How do you grip a surface that is mostly oily but dotted with charge? The site in question, on a winged helix DNA-binding domain-containing protein from Actinomycetes, is largely helical and mixes leucines and phenylalanines with small residues and a few charged ones. A binder has to cover the nonpolar parts while accommodating polar groups that would otherwise sit in water.

The target sequence: MTTKSGAPDPDVLEPDEAFGTLPKLKLAAFLAGCAEAEFGTVAETCAIAGPTLSKAATALEEAGYVRIRKGHVGRRPRTWLSLTAEGRTAFDRHLAALARLTEAGRAQAENVQQ

The starting design, a 77-residue minibinder: DDDDEEELEELIMKILIALAVKLFKDAENLDIESIIEQFKKLKEIAKSFLSGKNYNFFKKLANFYKKKIIKKKKKKQ

Predicted structure:
């Protein structure tokens, strides 16, 4: 009896809870398309309220997945957001895990509802 | 019911985002016409399943990815 067929595989992981809410997922997806983005640009482009975006960015920074760079343009404070290398890798794994769950869920739905 | 519909929409949203990101990362292997068509198909699916706010985000993300890919490919040509 092989006990590993139902256990997590290091190469096929469960979804990462760091990306578990839509604001976190949206932020990660936008940053995946660029090297770095200014906070206001992300909020405006993604239609994410500033407080919500700040909370998501802080949560991903705590996970090691987002870098928050603070600075100035002239004397005006500015904040830039980027995915770390670890964040980009984790995000790719998260998306793969979601794809795997949706295939398993679709197959089960077809079996049960028919 | 309302909770089940909201949970299903959130799952669909996550899947669509994953597909858009995968298309963005894999676009080097596609010509521009294929890129436009595939993002169009993703947006059509999103319109069918997502509410206004979620659809608006997905549309903006897909257009952002599409524009970046096309701009990058034209520079290489």
């Amino acid at each position: 009896m092989t006990t590993k067929s139902g256990a997590p595989d290091p190469d096929v992981l469960e979804p990462d809870e760091a990306f578990g809410t839509l604001p976190k997922l949206k932020l990660a997806a936008f940053l995946a398309g660029c090297a770095e983005a200014e906070f206001g640009t992300v909020a405006e482009t993604c239609a994410i309220a500033g407080p919500t975006l700040s909370k998501a960015a802080t949560a991903l920074e705590e996970a090691g997945y987002v870098r928050i760079r603070k600075g100035h343009v002239g004397r005006r404070p500015r904040t830039w957001l980027s995915l770390t290398a670890e964040g980009r890798t984790a995000f790719d794994r998260h998306l793969a895990a979601l794809a795997r769950l949706t295939e398993a869920g679709r197959a089960q739905a077809e079996n049960v509802q028919q | 019911d309302d909770d089940d519909e909201e949970e299903l929409e959130e799952l669909i949203m996550k899947i669509l985002i994953a597909l858009a990101v995968k298309l963005f990362k894999d676009a080097e292997n596609l010509d521009i016409e294929s890129i436009i068509e595939q993002f169009k198909k993703l947006k059509e699916i999103a319109k069918s399943f997502l509410s206004g706010k979620n659809y608006n985000f997905f549309k903006k993300l897909a257009n952002f990815y599409k524009k970046k890919i096309i701009k990058k490919k034209k520079k290489k040509q």

All structures and binding effects here are computed estimates, and none has been tested experimentally.

The binder meets the target with two helices. Helix 1 runs past the target's L22, L25, F91 and L95, while helix 3 lies against its K26, A29, F30, G33 and C46. In each round, a script makes substitutions in the baseline, the best design so far. Substitutions always refer to the binder.

Q: What does I15T/V21M/F64T do to the starting design?

A: Predicted affinity is much lower, and the variant has no reliable bound structure. Originally, I15 rests on the target's T102, V21 on its F91 and L95, and F64 on its F30 and G33. The threonines offer less nonpolar surface and methionine needs more room, but their effects can't be separated.

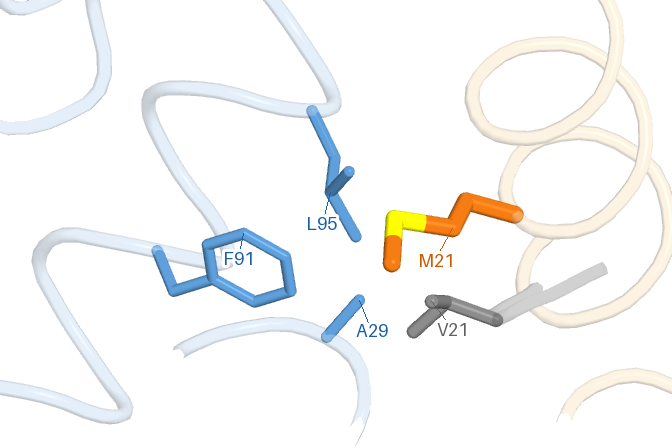
V21M near target A29, F91 and L95, with the old side chain in gray, the new one in orange and target residues in blue. These views use one predicted model apiece and draw its polar contacts as dashes; the text follows the consensus of the predictions, so the two can differ.

Q: What about K14A on its own?

A: The design is predicted to bind better. In helix 1, K14 hydrogen bonds to the backbone of target G20 and leans on target L25, whereas alanine only grazes the target's L25 and L98. Perhaps holding a long, charged side chain beside leucines costs more than the hydrogen bond repays. K14A enters the baseline.

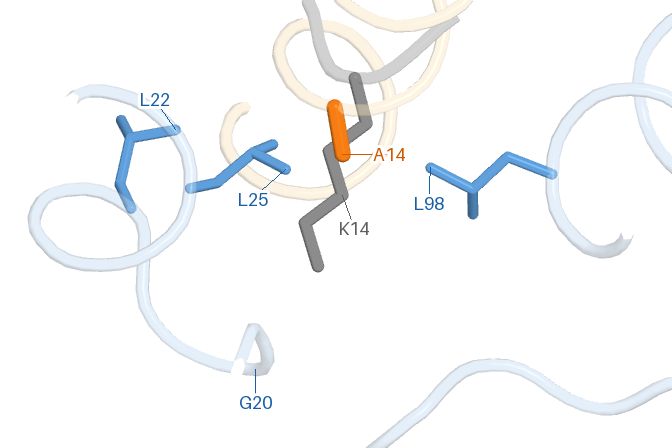
K14A with target G20, L22, L25 and L98.

Q: How does I15F/V21W/F57E fare?

A: It is expected to be a far weaker binder. F15 adds target L98 to its contacts, and W21 spreads over the target's A32, F91 and L95 and hydrogen bonds to its D92. E57 forms a salt bridge with target K26, but gives up the ring that covered that lysine and target C46. Binder N54 also loses its hydrogen bond to the lysine, and binder K68 its packing on target G33. The gains apparently don't cover the losses.

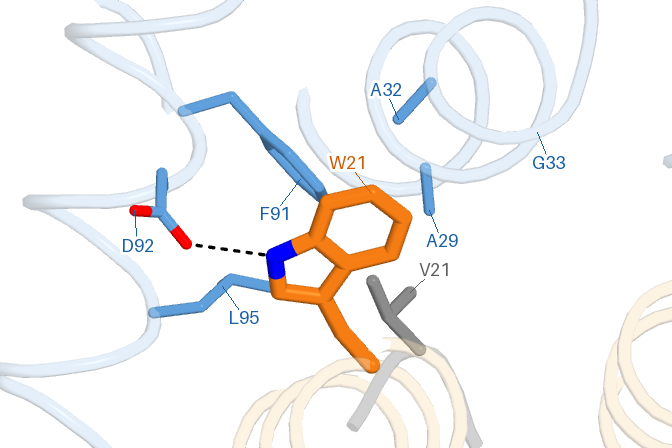
V21W with target A32, F91, D92 and L95.

Q: What happens with E10V/N54I/L61I?

A: Predicted affinity falls sharply, and no convincing pose emerges. In the baseline, E10 lies against target L22, N54 hydrogen bonds to target K26, and L61 sits on target A29. Isoleucine can't make that hydrogen bond, and all the new side chains are beta-branched, which may fit these helices poorly.

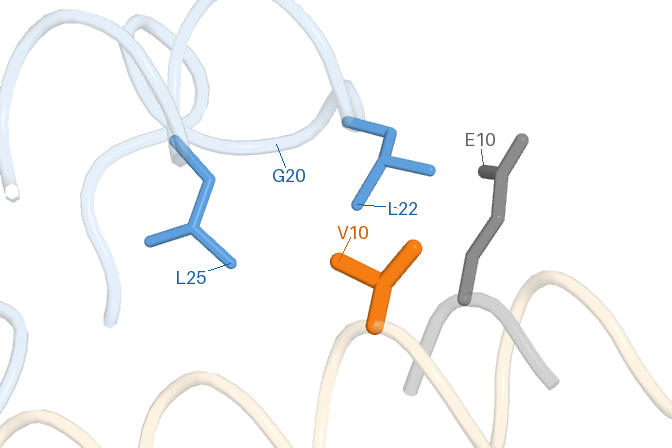
E10V with target G20, L22 and L25.

Q: And A18Q/F57W/K60R?

A: This variant is predicted to bind worse. Q18 keeps alanine's contact with target L95. W57 retains the target's K26 and C46 and adds its A29, while R60 turns a marginal contact into a hydrogen bond with the backbone of target E44. A polar amide beside a leucine could be a liability, but the contacts don't settle it.

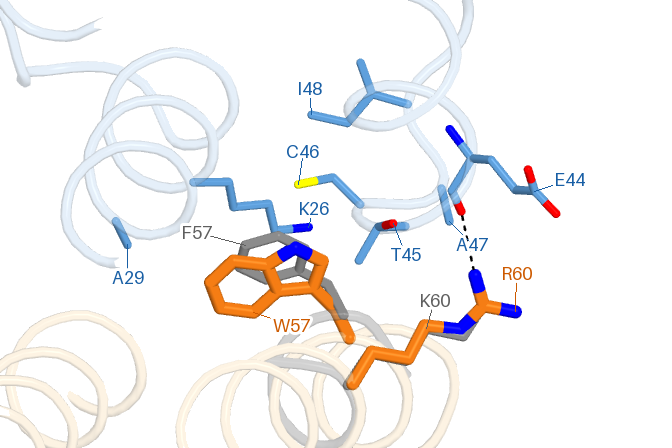
F57W and K60R with target K26, A29, E44 and C46.

Q: Where does I15Q/N54F/K60Y lead?

A: To a much lower predicted affinity, with no trustworthy model of the complex. Glutamine replaces the nonpolar side chain against target T102, phenylalanine removes the hydrogen bond to target K26, and tyrosine puts a ring where K60 skims the target's E44, T45 and A47. Any of these could contribute.

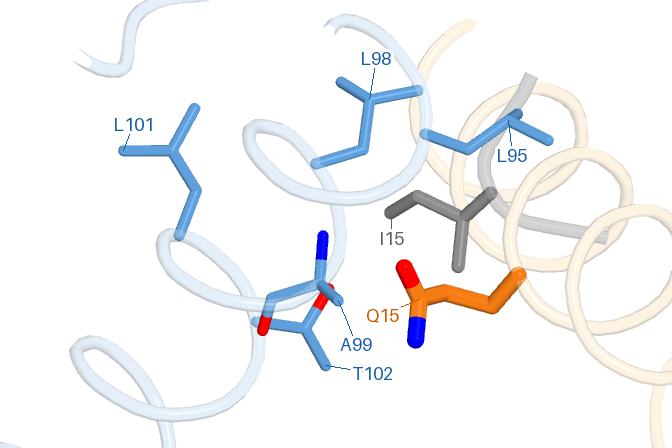
I15Q with target L98, L101 and T102.

Q: What is the effect of E10K/I17E/F64Y?

A: The design is expected to bind far more weakly, and its placement is uncertain. Position 10 reverses its charge beside target L22, and the ring covering the target's F30, G33 and C34 gains a hydroxyl. I17E is a plausible suspect, since it puts a carboxylate where isoleucine meets target L25, and burying a charge there would be costly.

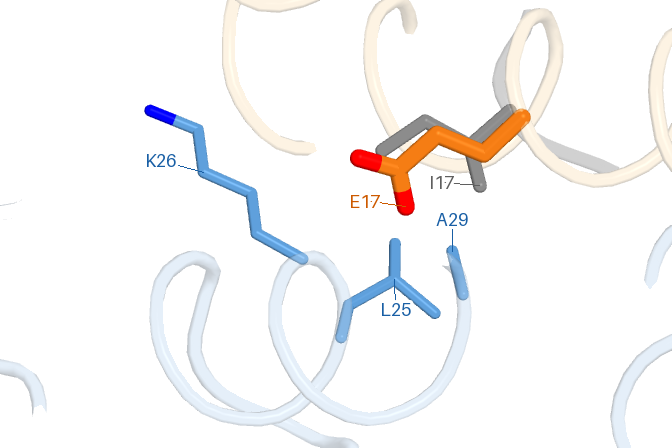
I17E near target L25, K26 and A29, with the variant laid onto the earlier design's pose.

Q: How about M13L/K53E/K68R?

A: Predicted affinity is higher. L13 touches the target's L22 and K26 more lightly than methionine does. K53 has no steady partner, but E53 comes just within reach of target K26, where a negative charge may be more welcome. R68 preserves the hydrogen bond to the backbone of target G33 and shifts its packing to target C34. No single substitution can take the credit, and all three join the baseline.

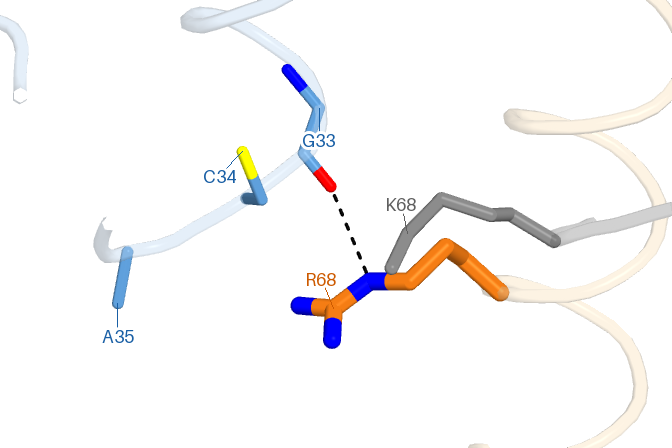
K68R with target G33, C34 and A35.

Q: What comes of D1S/K25F/F64L?

A: A far weaker binder is predicted. Position 1, in a loop, stays clear of the target. Binder K25 forms a salt bridge with target D92, and the phenylalanine replacing it only brushes the target's A32, R88 and D92. Of the target's F30, G33 and C34, the smaller L64 keeps just F30. Both helices seem to give something up for little return.

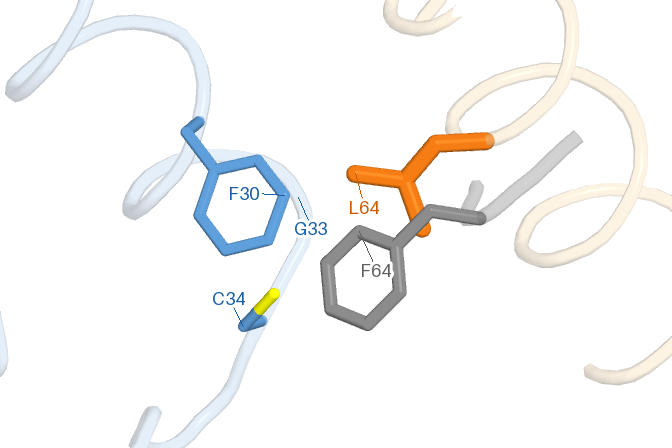
F64L with target F30, G33 and C34.

Q: What does A18I do alone?

A: Predicted affinity drops steeply. Isoleucine extends alanine's contact with target L95 to target L98, and the binder's V21 and L61 pick up target F91 and F30, respectively. However, binder I17 leaves target A29, and N54 loses its hydrogen bond to target K26. The extra bulk may shift how this baseline sits.

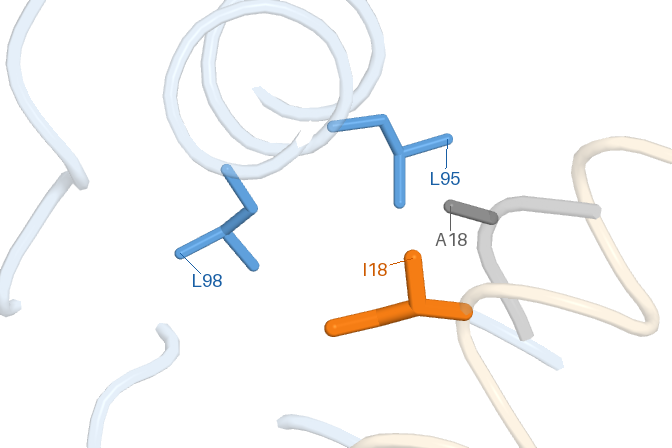
A18I with target L95 and L98.

Q: How does L19K/K25F/F64L compare with the baseline?

A: It is predicted to bind much worse. Position 19 has no steady target contact before or after. Again F25 trades the salt bridge for glancing contact with the target's R88 and D92, and L64 holds only target F30. The repeat suggests that the shared K25F/F64L pair is the trouble in this setting.

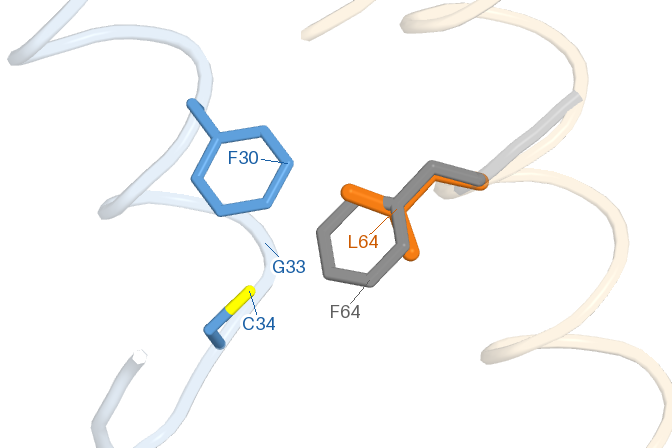
F64L beside target F30, G33 and C34.

Q: What about A18M/L61V/F64L?

A: Expect a much weaker binder. M18 reaches target A99 as well as L95, but V61 moves from target A29 to F30, L64 lacks phenylalanine's contact with target C34, and binder F24 comes off target G33. Shrinking two neighbors on helix 3 may leave this stretch of the target poorly covered.

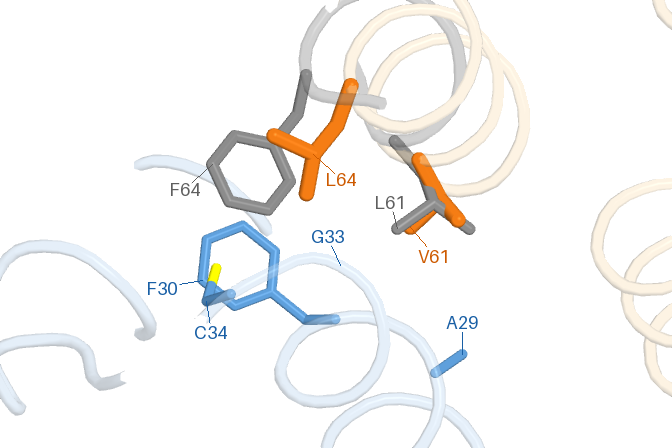
F64L and L61V with target A29, F30, G33 and C34.

Q: What happens with L11A/F24E/Y65F?

A: Predicted affinity is far lower, with no dependable pose. L11 only skims target T102, but F24 and Y65 both lie on target G33, where the absence of a side chain lets rings approach the backbone. Glutamate removes one ring, and Y65F removes the hydroxyl that bonds to the backbone of target A29. Either loss could matter.

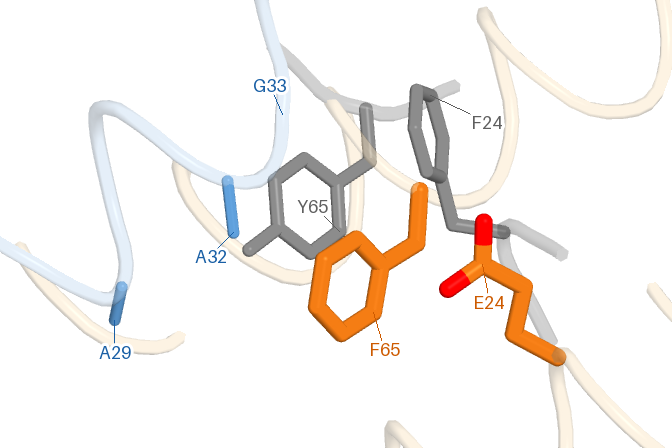
Y65F and F24E with target A29, A32 and G33.

Q: And with E10D/L11K/F24I?

A: The variant is predicted to bind far worse. D10 still meets target L22, and binder L61 gains target F30. But K11 loses leucine's faint touch on target T102, and I24 has no steady contact where phenylalanine covered target G33. Isoleucine may be too short to stand in for the ring.

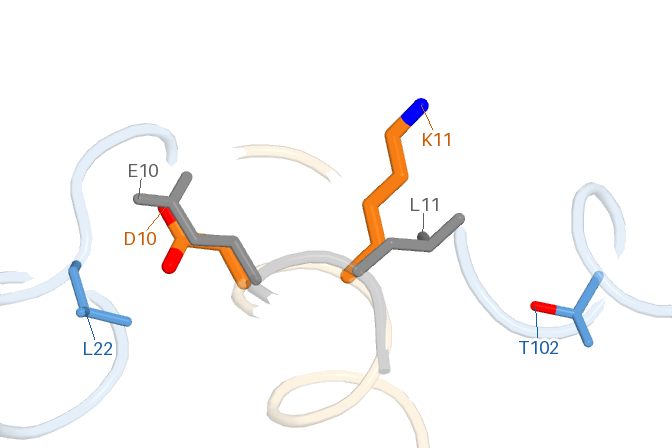
E10D and L11K with target L22 and T102.

Q: What does A18I/V21S/K25F do?

A: This one is expected to be a stronger binder. I18 spans the target's L25, L95 and L98, and S21 adds target F91 to valine's contact with L95. F25 gives up the salt bridge but now nestles among the target's A32, R88, F91, D92 and L95. The binder's K22 and E53 gain contacts, while its I17, N54 and K60 lose some.

A18I alone and K25F in other company both come with lower predicted affinity, so context matters. One inference is that the smaller residue at 21 lets its bulky neighbors on the same helical face settle in. All three are carried forward.

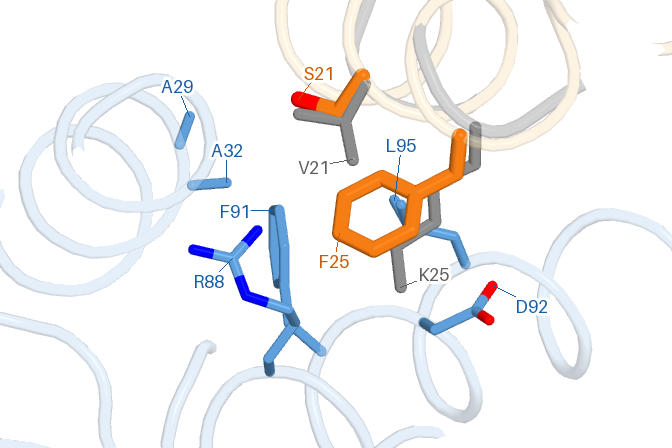
K25F and V21S with target A32, R88, F91, D92 and L95, with the old binder laid onto the new pose.

Q: How does D26N/A62V/F64L fare on this baseline?

A: Predicted affinity rises. Neither binder position 26 nor 62 makes steady target contact, before or after. L64 keeps the target's F30 and G33 and lets go of its C34. Elsewhere, binder F24 gains target A32, K60 regains target T45, and Y65 settles on target G33. Leucine may suit the remodeled interface better than the earlier one, though the other substitutions could act indirectly. This becomes the baseline.

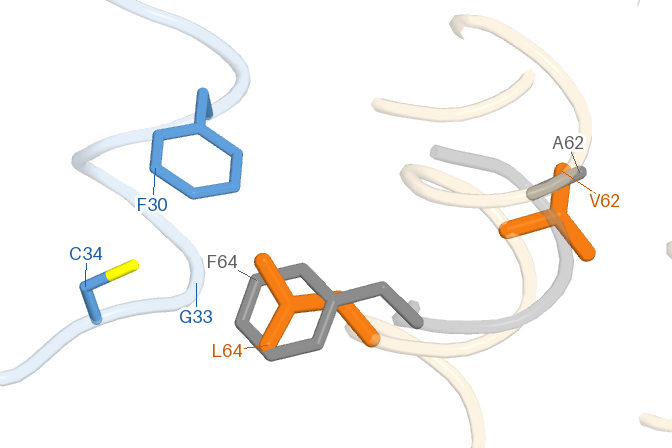
F64L and A62V with target F30, G33 and C34.

Q: What is the result of I18F/F57Y/L64F?

A: The design is predicted to bind much worse. F18 swaps target L25 for A99, and F64 swaps target G33 for C34. Y57 keeps its packing and adds a hydrogen bond to the backbone of target K26, but binder F24 slips off target G33. The larger side chains may disturb a close fit.

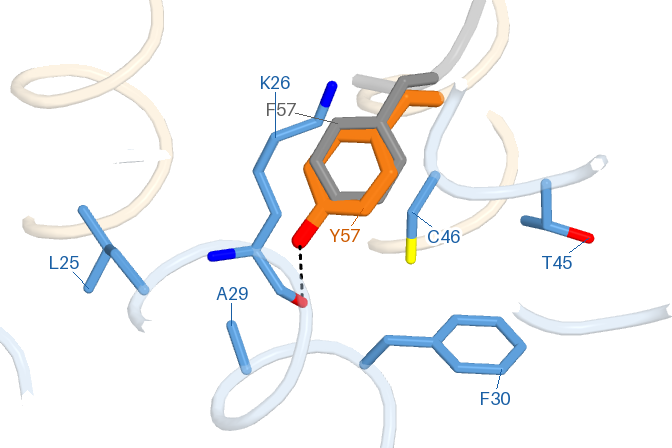
F57Y with target K26, A29 and C46.

Q: What about F25Y/N54Y/L61M?

A: Predicted affinity is much lower. Y25 hydrogen bonds to the backbone of target R88, but no longer packs against that residue or target A32. Y54 loses asparagine's slight contact with target K26, M61 hardly reaches the target A29 that leucine covers, and binder I18 parts from target L25. The new hydrogen bond seems a poor trade for so much packing.

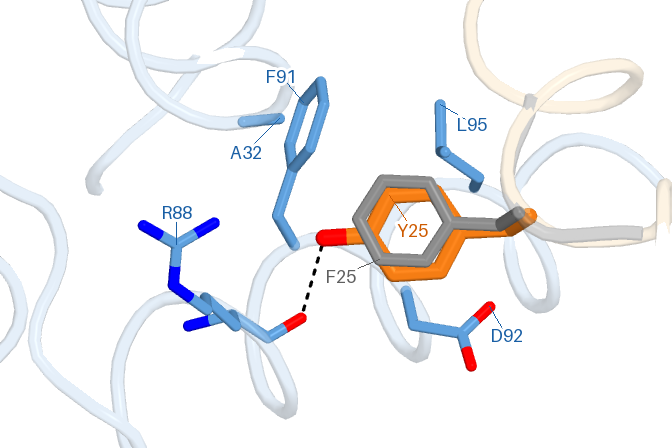
F25Y with target A32, R88, F91, D92 and L95.

Q: What does L64M do?

A: Predicted affinity is essentially unchanged. Methionine lies on the target's F30 and G33 just as leucine does, suggesting that either medium-sized nonpolar side chain serves here. The baseline keeps leucine.

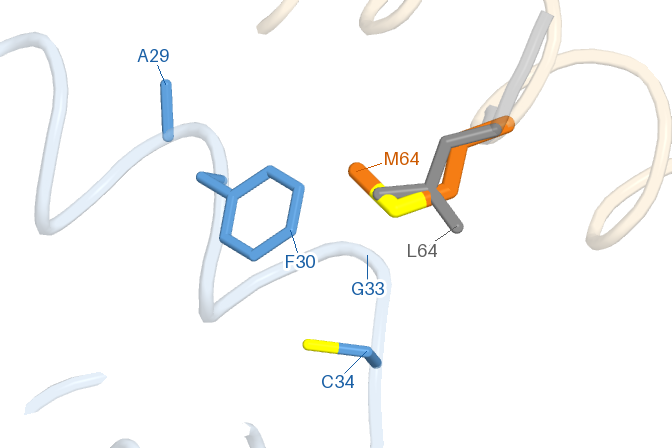
L64M with target A29, F30, G33 and C34.

The best design overall carries M13L/K14A/A18I/V21S/K25F/D26N/K53E/A62V/F64L/K68R. It is predicted to bind far better than the starting design, and its interface is modeled with confidence.

Its sequence: DDDDEEELEELILAILIILASKLFFNAENLDIESIIEQFKKLKEIAKSFLSGENYNFFKKLVNLYKKRIIKKKKKKQ

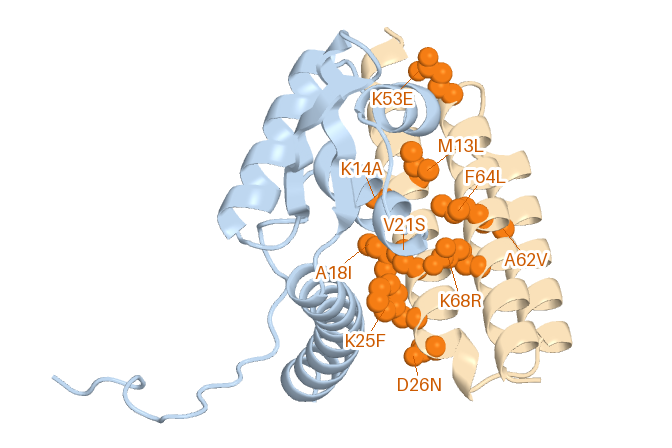
The final complex, with the target in pale blue, the binder in pale orange and side chains that differ from the start as orange spheres.

So what does this target want? On helix 1, the predictions favor nonpolar I17 and I18 against the target's leucines, a small S21 beside its F91 and L95, and an F25 ring in the patch between its A32 and L95. Positions 18, 21 and 25 are best treated as a set. Alanine is preferred to lysine at 14, the binder's E10 and L13 cover target L22, and F24 lies over the target's A32 and G33.

On helix 3, they favor F57 against the target's K26 and C46, L61 on its A29, and leucine or methionine at 64 over its F30 and G33, once helix 1 is repacked. Y65 supplies a hydrogen bond to the target's backbone, with E53, K60 and R68 at the edges.

The predictions argue against bulk at 21, losing the ring at 24, and putting a charge at 17 or 57, although each of these is tried only alongside other substitutions. They also warn against prizing an extra hydrogen bond or salt bridge, since on this surface the close fit of nonpolar side chains appears to count for more.